# Anatomy of a Designed Interface on a SnoaL-like Domain

The surface covered here is mixed in character. A loop rich in proline and leucine lies beside a helix that shows both charged and nonpolar side chains, and next to these come a polar strand edge and the chain's C-terminal end. It belongs to a SnoaL-like domain-containing protein from Actinomycetes bacterium, and the binder is a minibinder of 81 residues. Both the structures and the binding outcomes below were computed from models of the two proteins together; nothing was measured.

Target sequence: MTAEFSAVEAARECLDMIQAFDIAGAAGRFAPEGVLELPMRPEPLPRQLRGADIEKFMRLLPKLFARLDFVERRYHQSTTPTSAVVEYRGDAVTHTGKPYLNTYIGVFEFDDQGRVLLWREYFDPLVLQQTFAD

Starting design: NELDRRILRKVRELSDIEEDDYPSYLTQFGIFKDMSDESIKVILGFDEEEVKRFKEIAEEFMEAVKKGEGEEFFRRFRRRA

Co-folded model of the target and the binder:
């Protein structure tokens, strides 16, 4: 880790890649041992994803949404230099034309090479469920 | 049967998962089971018969998972399909 590394900038880049549907780029940011954690997922869905499972999950996003924007971002630098927290909103539309509006908190932890060790994403699972329920 | 084979193939193709990748199948059925028929048709490319059968399978699958029998259910279902 160098004085030039910014956990806030690294987190912003991860969000930008998902928003652009650059799935290979986003998944490629993870360290081999990195974890995508989704604590709000309903049982029995896996709440921790590792390795190839990260990209497999992320590839669902462009299948679910025609457009997914992350707006109203507020970045918080942790006292730990390699960690950041982001508050943001999801503003999206499904392929059937339904709006999806959600609120997120993302906790990011990076290794000494700037790769993602943890991306823990909190969201409202009821909003997600209702968007696709009709 | 052929309907069940088509369903498994389309689920597998959505995220390029392997035939024996139980965690991925659990995730796919778990995510889509609560969606509207229209959403499932659009996302998974299912017709009406496929959507109806998919939801039946998902219900049985989730019940088996609650009993700790999810892997056994998936193994049996895959063999029969």
């Amino acid at each position: 880790m160098t004085a030039e590394f910014s956990a806030v900038e690294a987190a912003r880049e991860c969000l930008d890649m998902i928003q652009a549907f650059d799935i290979a780029g986003a998944a490629g940011r993870f360290a081999p041992e990195g974890v995508l954690e989704l604590p709000m997922r309903p049982e029995p869905l896996p709440r921790q994803l590792r390795g190839a499972d990260i990209e497999k999950f992320m590839r669902l996003l462009p299948k679910l949404f025609a457009r997914l924007d992350f707006v109203e971002r507020r970045y918080h630098q942790s006292t730990t230099p390699t960690s950041a927290v982001v508050e943001y909103r999801g503003d999206a539309v499904t392929h059937t034309g339904k709006p999806y509006l959600n609120t997120y908190i993302g906790v990011f932890e990076f290794d000494d090479q700037g790769r993602v060790l943890l991306w823990r994403e909190y969201f409202d699972p009821l909003v997600l469920q209702q968007t696709f329920a009709d | 049967n052929e309907l069940d084979r088509r369903i498994l193939r389309k689920v597998r193709e959505l995220s390029d998962i392997e035939e024996d990748d139980y965690p991925s199948y659990l995730t796919q059925f778990g995510i889509f089971k609560d969606m509207s028929d229209e959403s499932i048709k659009v996302i998974l490319g299912f017709d009406e018969e496929e959507v109806k059968r998919f939801k039946e399978i998902a219900e049985e699958f989730m019940e088996a998972v609650k009993k700790g029998e999810g892997e056994e259910f998936f193994r049996r279902f895959r063999r029969r399909a």

On the target, the loop supplies R41, P44, L45 and P46, the helix supplies D53, K56, L60, K63 and L64, the strand edge and its adjoining loop supply T96 and K98, and the C-terminal end supplies F132 and D134. In the starting model, binder helix 1 placed L14 against L60 and K63, and D21, in the loop after it, formed a salt bridge with K56. F32 of helix 2 met L64. M35 and S36, in the next loop, met the C-terminal end, while E38, V42 and I43 of helix 3 faced T96 and F132. M62 and V65 of helix 4 rested on P44. This was the first working design.

## 1. L26I/F32P/M35G

This mutant carried three replacements, two in helix 2 and one in the loop after it. It was predicted to be a far weaker binder, so the starting design remained the working design. Before the change, F32 lay against L64, M35 lay against F132, and L26 made only slight contact with P44 and L45. The model of the mutant was too uncertain to assign new contacts. Proline disfavors helical structure and glycine has no side chain to bury, so either may have contributed, but the three effects cannot be separated.

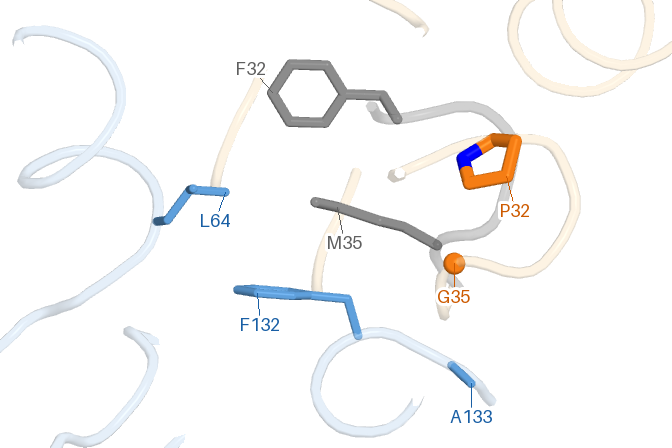
Close-up of F32P and M35G near target residues L64, F132 and A133, with old side chains in gray, new ones in orange and the target in blue. In every panel, a dashed line is a polar contact in that particular model; the text follows the consensus of the predictions, so the two can differ.

## 2. L26P

Here L26, in helix 2, was replaced alone, by proline. The mutant was inferior by the score, a plain loss, and was not carried forward. Leucine had only grazed P44 and L45 of the target, whereas the proline settled against P46. Nearby, binder S24 gained a hydrogen bond to D53, T27 gained one to R41, and S15 came against K56. The added contacts did not rescue the prediction. A likely reason is that proline strains the helix carrying it.

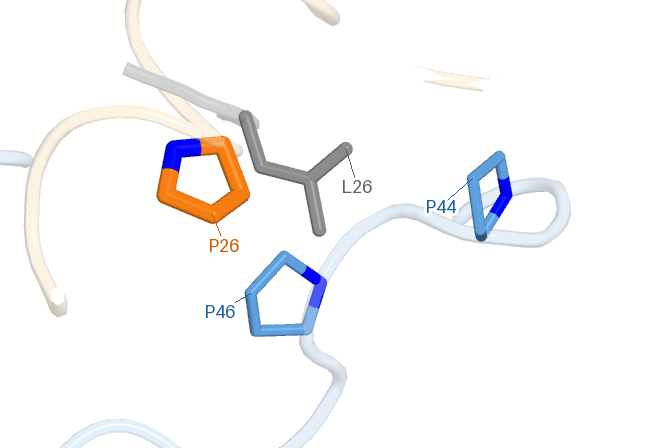
Close-up of L26P beside target residues P44 and P46.

## 3. E38T

E38 opens the part of helix 3 that faces the target's T96, and this mutant gave it the shorter, uncharged threonine. Predicted binding was essentially unchanged, and the working design stayed as it was. Glutamate had rested against T96; threonine made only a glancing contact there. The hydrogen bond from binder S36 to the backbone of F132 also disappeared. Since these losses cost almost nothing by the score, the glutamate's contact with T96 was probably of minor importance.

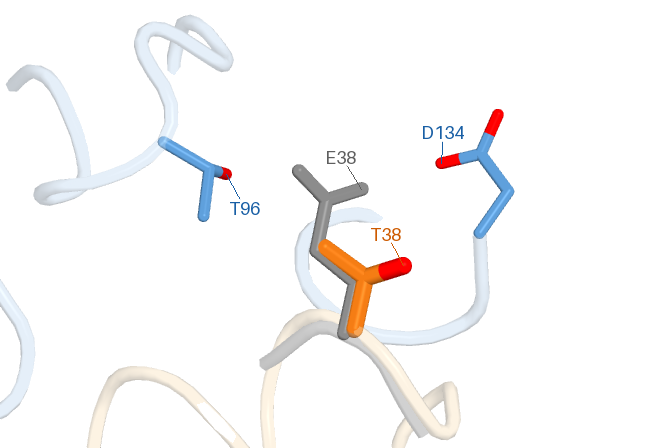
Close-up of E38T with target residues T96 and D134.

## 4. E38D

The same position next received aspartate, which keeps the negative charge on a shorter side chain. The mutant ranked level with the working design, which was again retained. As with threonine, the contact with the target's T96 shrank to a light touch, and no other contact changed. Losing reach at this position, with or without the charge, appeared to be tolerated.

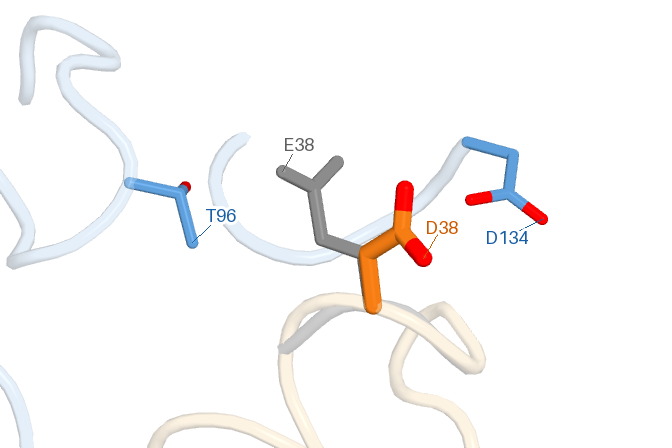
Close-up of E38D with target residues T96 and D134.

## 5. S39D

One residue further along helix 3, S39 was replaced by aspartate. This mutant was predicted to strengthen binding, a plain gain, and it became the working design. Serine had made only slight contact with T96 and F132. Aspartate formed a hydrogen bond to T96 and a salt bridge with K98, and it lay against F132, although S36 lost its hydrogen bond to the backbone of F132. The pairing of a negative side chain with the positive K98 is the probable source of the gain.

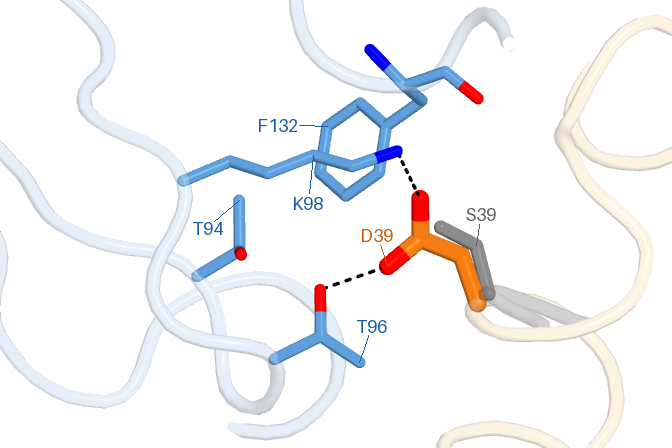
Close-up of S39D facing target residues T94, T96, K98 and F132.

## 6. T27M

T27 sits in helix 2, above the target's proline-rich loop, and methionine took its place. The mutant ranked higher than the working design by a plain margin and replaced it. Threonine had lightly touched R41, L45 and P46. Methionine lay firmly against R41 and F57 instead. Its longer, nonpolar side chain offers more surface to an aromatic neighbor such as F57, which may account for the predicted gain.

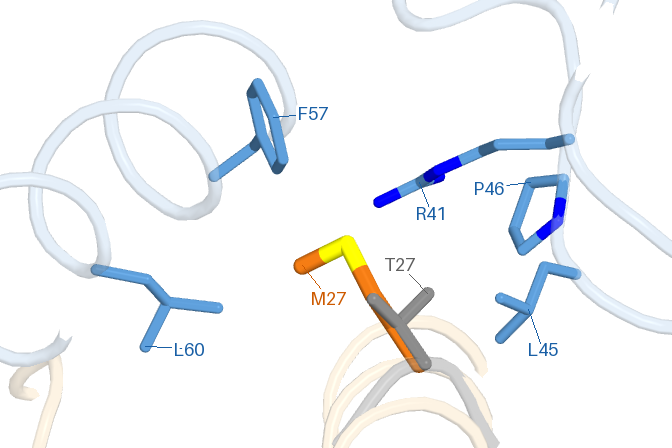
Close-up of T27M among target residues R41, L45, P46, F57 and L60.

## 7. K66L

K66 lies in helix 4 and had no lasting contact with the target. Its replacement by leucine left predicted binding about where it was, so the lysine was kept. The leucine did find a partner, P44, joining M62 and V65 at that proline. Elsewhere, binder I17 let go of K56. The new nonpolar contact may have been offset by that loss, though the contacts alone cannot settle the point.

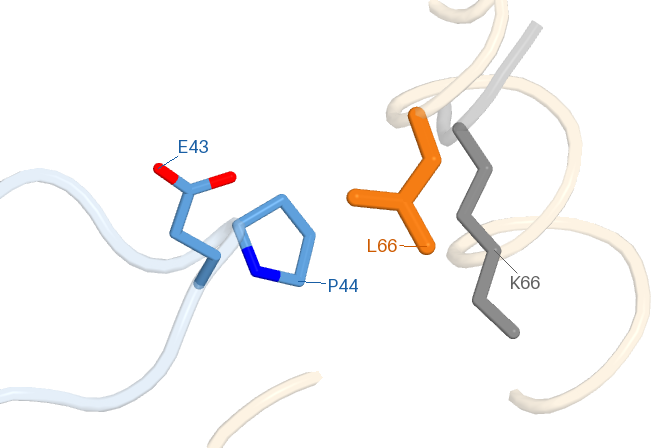
Close-up of K66L near target residues E43 and P44.

## 8. M27E/I43Y/V65W

Three helices were altered at once, with M27E in helix 2, I43Y in helix 3 and V65W in helix 4. The mutant was expected to be a much weaker binder, and the working design was left alone. E27 exchanged the contact with F57 for a salt bridge with R41 and a place against P46. Y43 kept L64, added T96 and F132, and hydrogen-bonded to the backbone of L64, while W65 stayed on P44. Meanwhile L14 lost L60 and I17 lost K56. Several new contacts thus accompanied a large predicted loss, and no single replacement can be blamed.

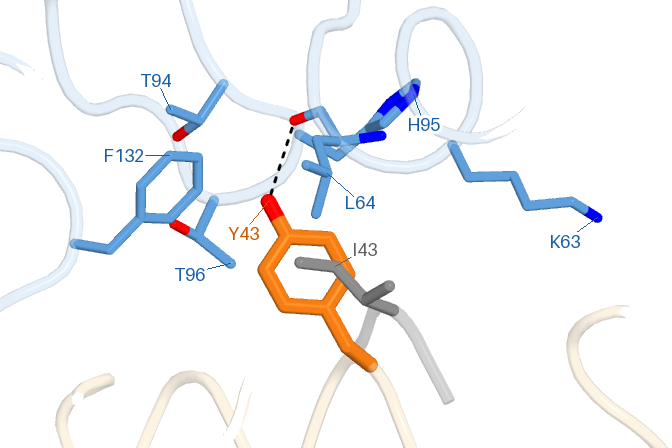
Close-up of I43Y among target residues K63, L64, T94, H95, T96 and F132.

## 9. E38M

Position 38 was tested again, now with methionine, a nonpolar side chain of roughly glutamate's length. It was predicted to weaken binding, and E38 was retained. Methionine only brushed T96, where glutamate had rested against it. Threonine and aspartate had loosened the same contact without penalty, so the lost contact is a poor explanation by itself. What sets methionine apart is its lack of polarity, which may suit these surroundings less well.

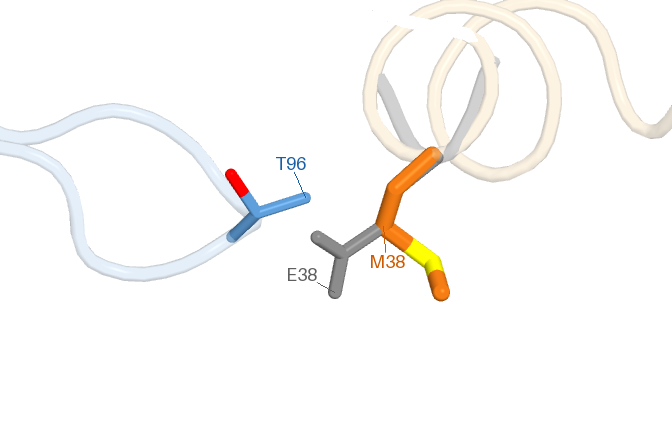
Close-up of E38M beside target residue T96.

## 10. S36L/E38K/D39L

This mutant changed three residues close together, S36 in the loop and E38 and D39 in helix 3. By the score it was far inferior, and the working design stood. Before the change, S36 and F132 had been joined backbone to backbone, E38 had rested on T96, and D39 had held T96 and K98. No reliable set of contacts could be read from the new model. Leucine cannot form a salt bridge with K98, and that may be part of the loss, but the three replacements were not tested apart.

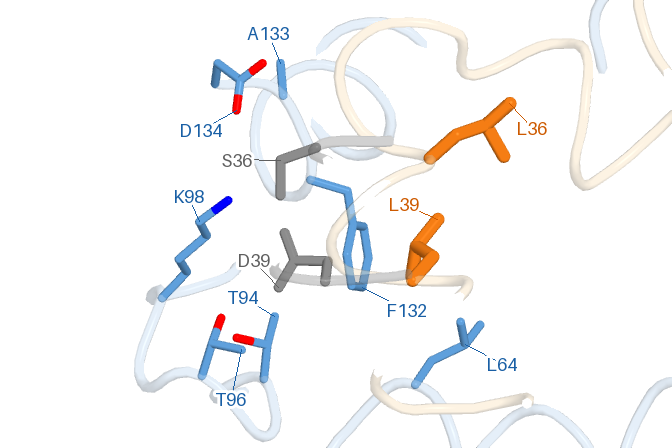
Close-up of S36L and D39L laid onto the earlier design's pose, with target residues L64, T94, T96, K98, F132, A133 and D134.

## 11. I43F

I43, in helix 3, was replaced alone by phenylalanine. A large predicted loss followed, and isoleucine stayed in the working design. I43 had nestled against K63 and L64. F43 kept L64 and reached T96 and F132 as well, but E38 then lost its contact with T96, and D39 lost its contact with F132. The larger aromatic ring probably crowded its neighbors. Tyrosine, the other aromatic residue tried here, had also appeared in a much weaker mutant, though with two further changes.

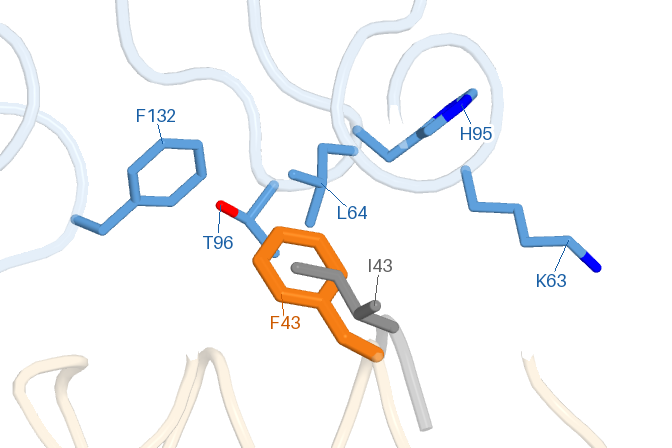
Close-up of I43F among target residues K63, L64, H95, T96 and F132.

## 12. D21I

D21 sits in the loop between helices 1 and 2, near both D53 and K56 of the target, and isoleucine took its place. The mutant ranked far lower, and the aspartate was kept. D21 had formed a salt bridge with K56 while lying close to the like-charged D53. Isoleucine removed that repulsion but also the salt bridge, leaving only a faint contact with K56. M27 also lost its hold on R41. The missing charge pair with K56 is the likeliest cause.

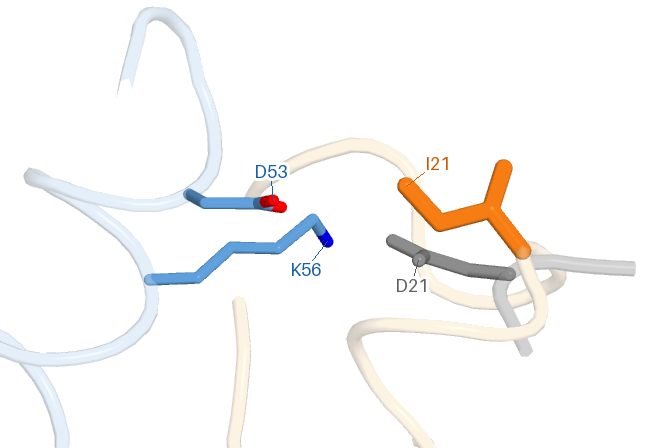
Close-up of D21I with target residues D53 and K56.

## 13. M27I/G30M/V42Y

Two replacements in helix 2, M27I and G30M, were combined with V42Y in helix 3. Together they gave a plain predicted loss, and none was adopted. I27 moved from R41 and F57 to L45 and P46, M30 gained P44 and L45, and Y42 touched H95 as well as T96. At the same time D21 lost its salt bridge with K56, and I17 drew away from the same lysine. Losing that charge pair may have outweighed the new nonpolar contacts, but the share of each replacement is unknown.

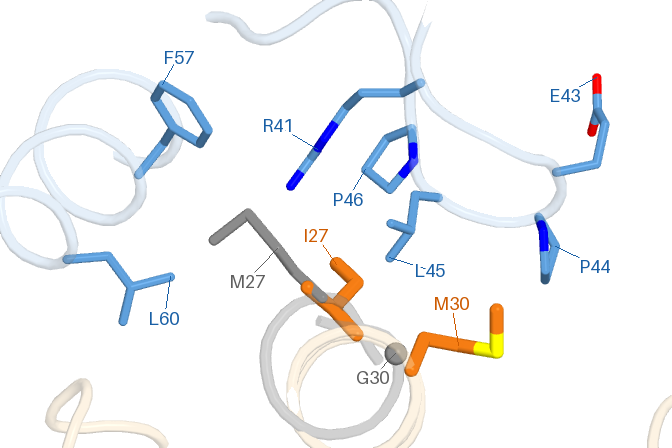
Close-up of M27I and G30M near target residues R41, E43, P44, L45, P46, F57 and L60.

## 14. S15I/P23V/M35F

S15 in helix 1, P23 in helix 2 and M35 in the following loop were replaced together. The mutant was superior by the score, a plain gain, and became the working design. S15 had only skimmed K56, R59 and L60, while I15 lay firmly against all three. V23 settled on D53, which P23 had scarcely met, and F35 kept F132 while adding L64. L26 and M27 also gained contacts, with P46 and L49 respectively. L14 lost L60, and I43 lost L64. Greater nonpolar contact probably helped, but this mutant does not show which replacement mattered most.

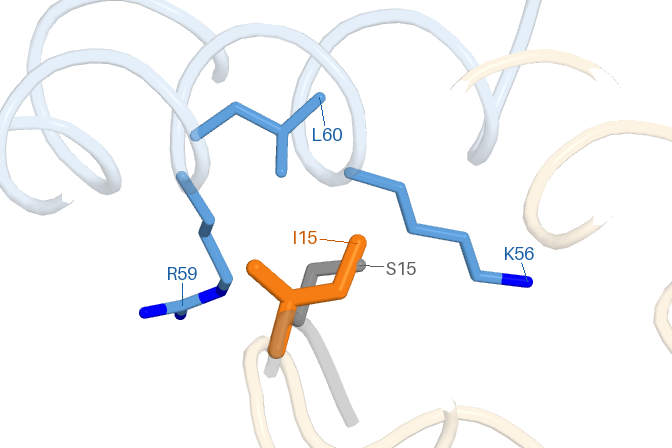
Close-up of S15I against target residues K56, R59 and L60.

## 15. S36W

S36, in the loop facing the target's C-terminal end, was replaced by tryptophan. The predicted loss was large, and serine stayed. On paper the tryptophan did well. It kept the backbone pairing with F132, formed a hydrogen bond to the backbone of A133, and lay against K98, F132, A133 and D134. The only contact lost was that of I31 with L45. The contacts therefore do not explain the result; the sheer bulk of the side chain may be poorly accommodated.

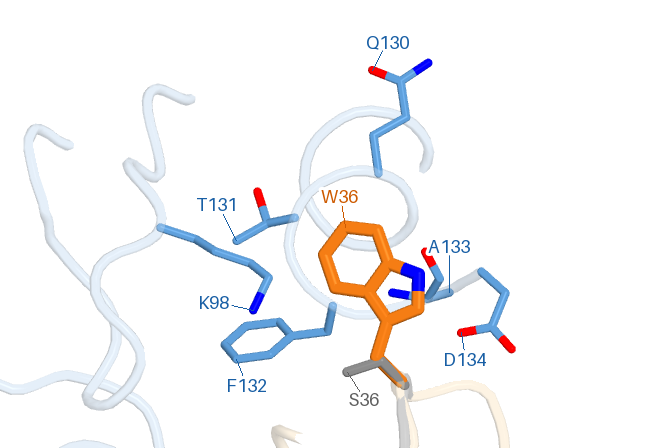
Close-up of S36W among target residues K98, Q130, T131, F132, A133 and D134.

## 16. I15Q

I15, in helix 1, was replaced by glutamine, which is polar. The mutant was predicted to bind less well, by a plain margin, and the isoleucine was retained. I15 had covered K56, R59 and L60. Q15 held on to L60 and hydrogen-bonded to the backbone of K56, but lost its contact with R59, while L14 regained L60. One new hydrogen bond evidently did not compensate in the prediction, perhaps because this patch favors a nonpolar side chain.

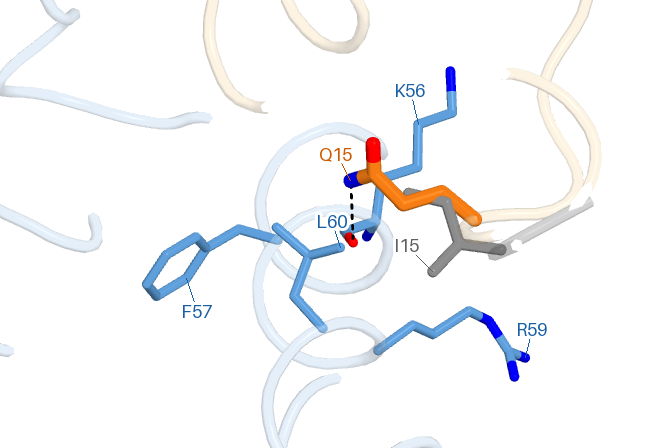
Close-up of I15Q with target residues K56, F57, R59 and L60.

## 17. D39S

Position 39, in helix 3, was returned to serine, its residue in the starting design, with all later changes kept. The score barely moved, and the working design kept its aspartate. The salt bridge with K98 and the hydrogen bond to T96 were gone. S39 hydrogen-bonded to the backbone of F132 instead, as did S36, which also met A133. These new contacts may have made up for the lost charge pair, so the value of D39 seemed to depend on its surroundings.

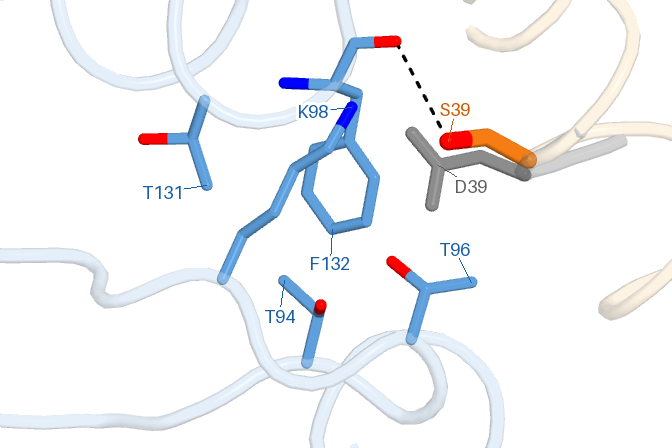
Close-up of D39S with target residues T94, T96, K98, T131 and F132.

## 18. I17K

I17 lies in the loop after helix 1, against the target's K56, and lysine took its place. This was expected to be a far weaker binder, and I17 was kept. The lysine left K56 and only skimmed E55. I15 lost R59, and D21 lost part of its contact with K56, although L14 gained L60. Placing a positive side chain near the positive K56 and R59 is unfavorable, which probably explains much of the loss.

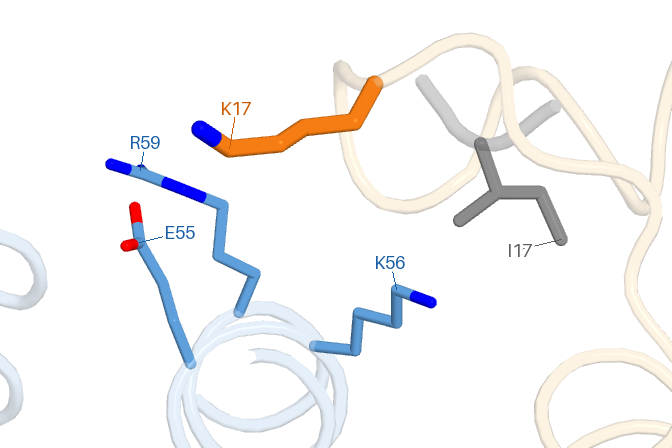
Close-up of I17K near target residues E55, K56 and R59.

## 19. F32I

F32, in helix 2, was replaced by isoleucine, smaller but still nonpolar. Predicted binding was practically the same, and phenylalanine remained. F32 had lain against L64; I32 made only slight contact with L60. Binder I43 moved onto L64, and S36 gained a hydrogen bond to K98. The contact of I43 with L64 may have filled in for the one that F32 gave up.

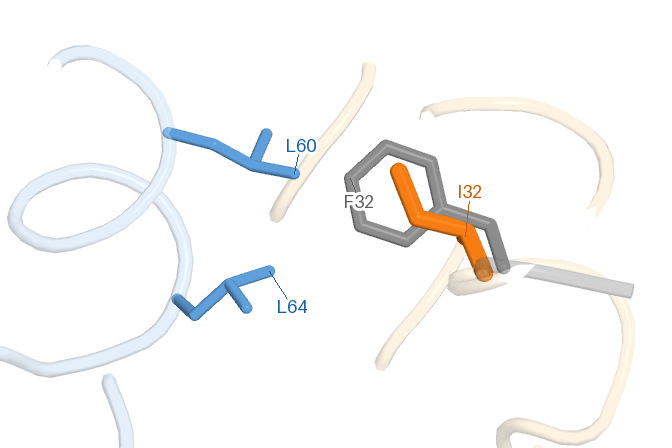
Close-up of F32I with target residues L60 and L64.

## The overall best design

The best design overall was the S15I/P23V/M35F mutant, which also carried S39D and T27M from the earlier rounds. It was predicted to be a far stronger binder than the starting design, and its modeled interface was confident.

Final design: NELDRRILRKVRELIDIEEDDYVSYLMQFGIFKDFSDEDIKVILGFDEEEVKRFKEIAEEFMEAVKKGEGEEFFRRFRRRA

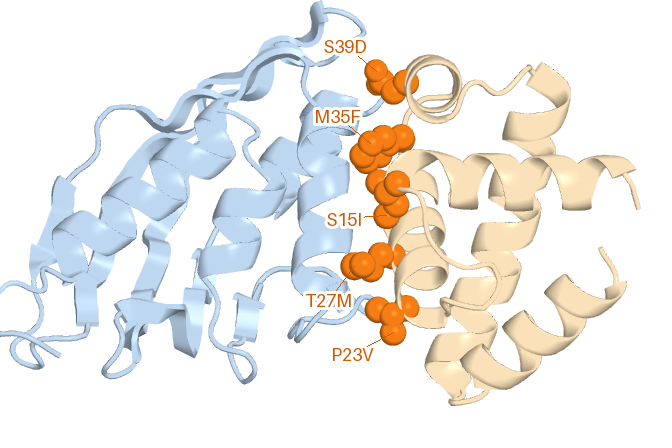
The whole final complex, with the target in pale blue, the binder in pale orange and the side chains that differ from the start as orange spheres.

## What this target wants from a binder

The predictions favor a nonpolar core framed by a few well-placed charges. Around K56, R59 and L60, binder positions 15 and 17 call for nonpolar side chains. Isoleucine outranked glutamine at 15, and lysine at 17 was strongly disfavored. Position 21 should remain acidic to pair with K56, even with D53 close by.

Over the proline-rich loop and F57, methionine at 27 was preferred to threonine, while glutamate and isoleucine were tried there only within weaker combinations. Proline at 26 is best avoided. At 32, phenylalanine and isoleucine served equally well against the neighborhood of L64. Valine at 23 and phenylalanine at 35 came with a predicted gain, but their separate worth was not tested. Position 66 accepted lysine or leucine.

Toward T96, K98 and F132, position 38 tolerated glutamate, aspartate or threonine but not methionine. Aspartate at 39 can pair with K98, yet serine did as well in the later design. Isoleucine suits position 43, where phenylalanine was strongly disfavored, and serine suits position 36, where tryptophan was. At both places, added contacts came with a much poorer prediction. The wider lesson is that more contacts do not assure a better design; size, polarity and charge must also suit the site.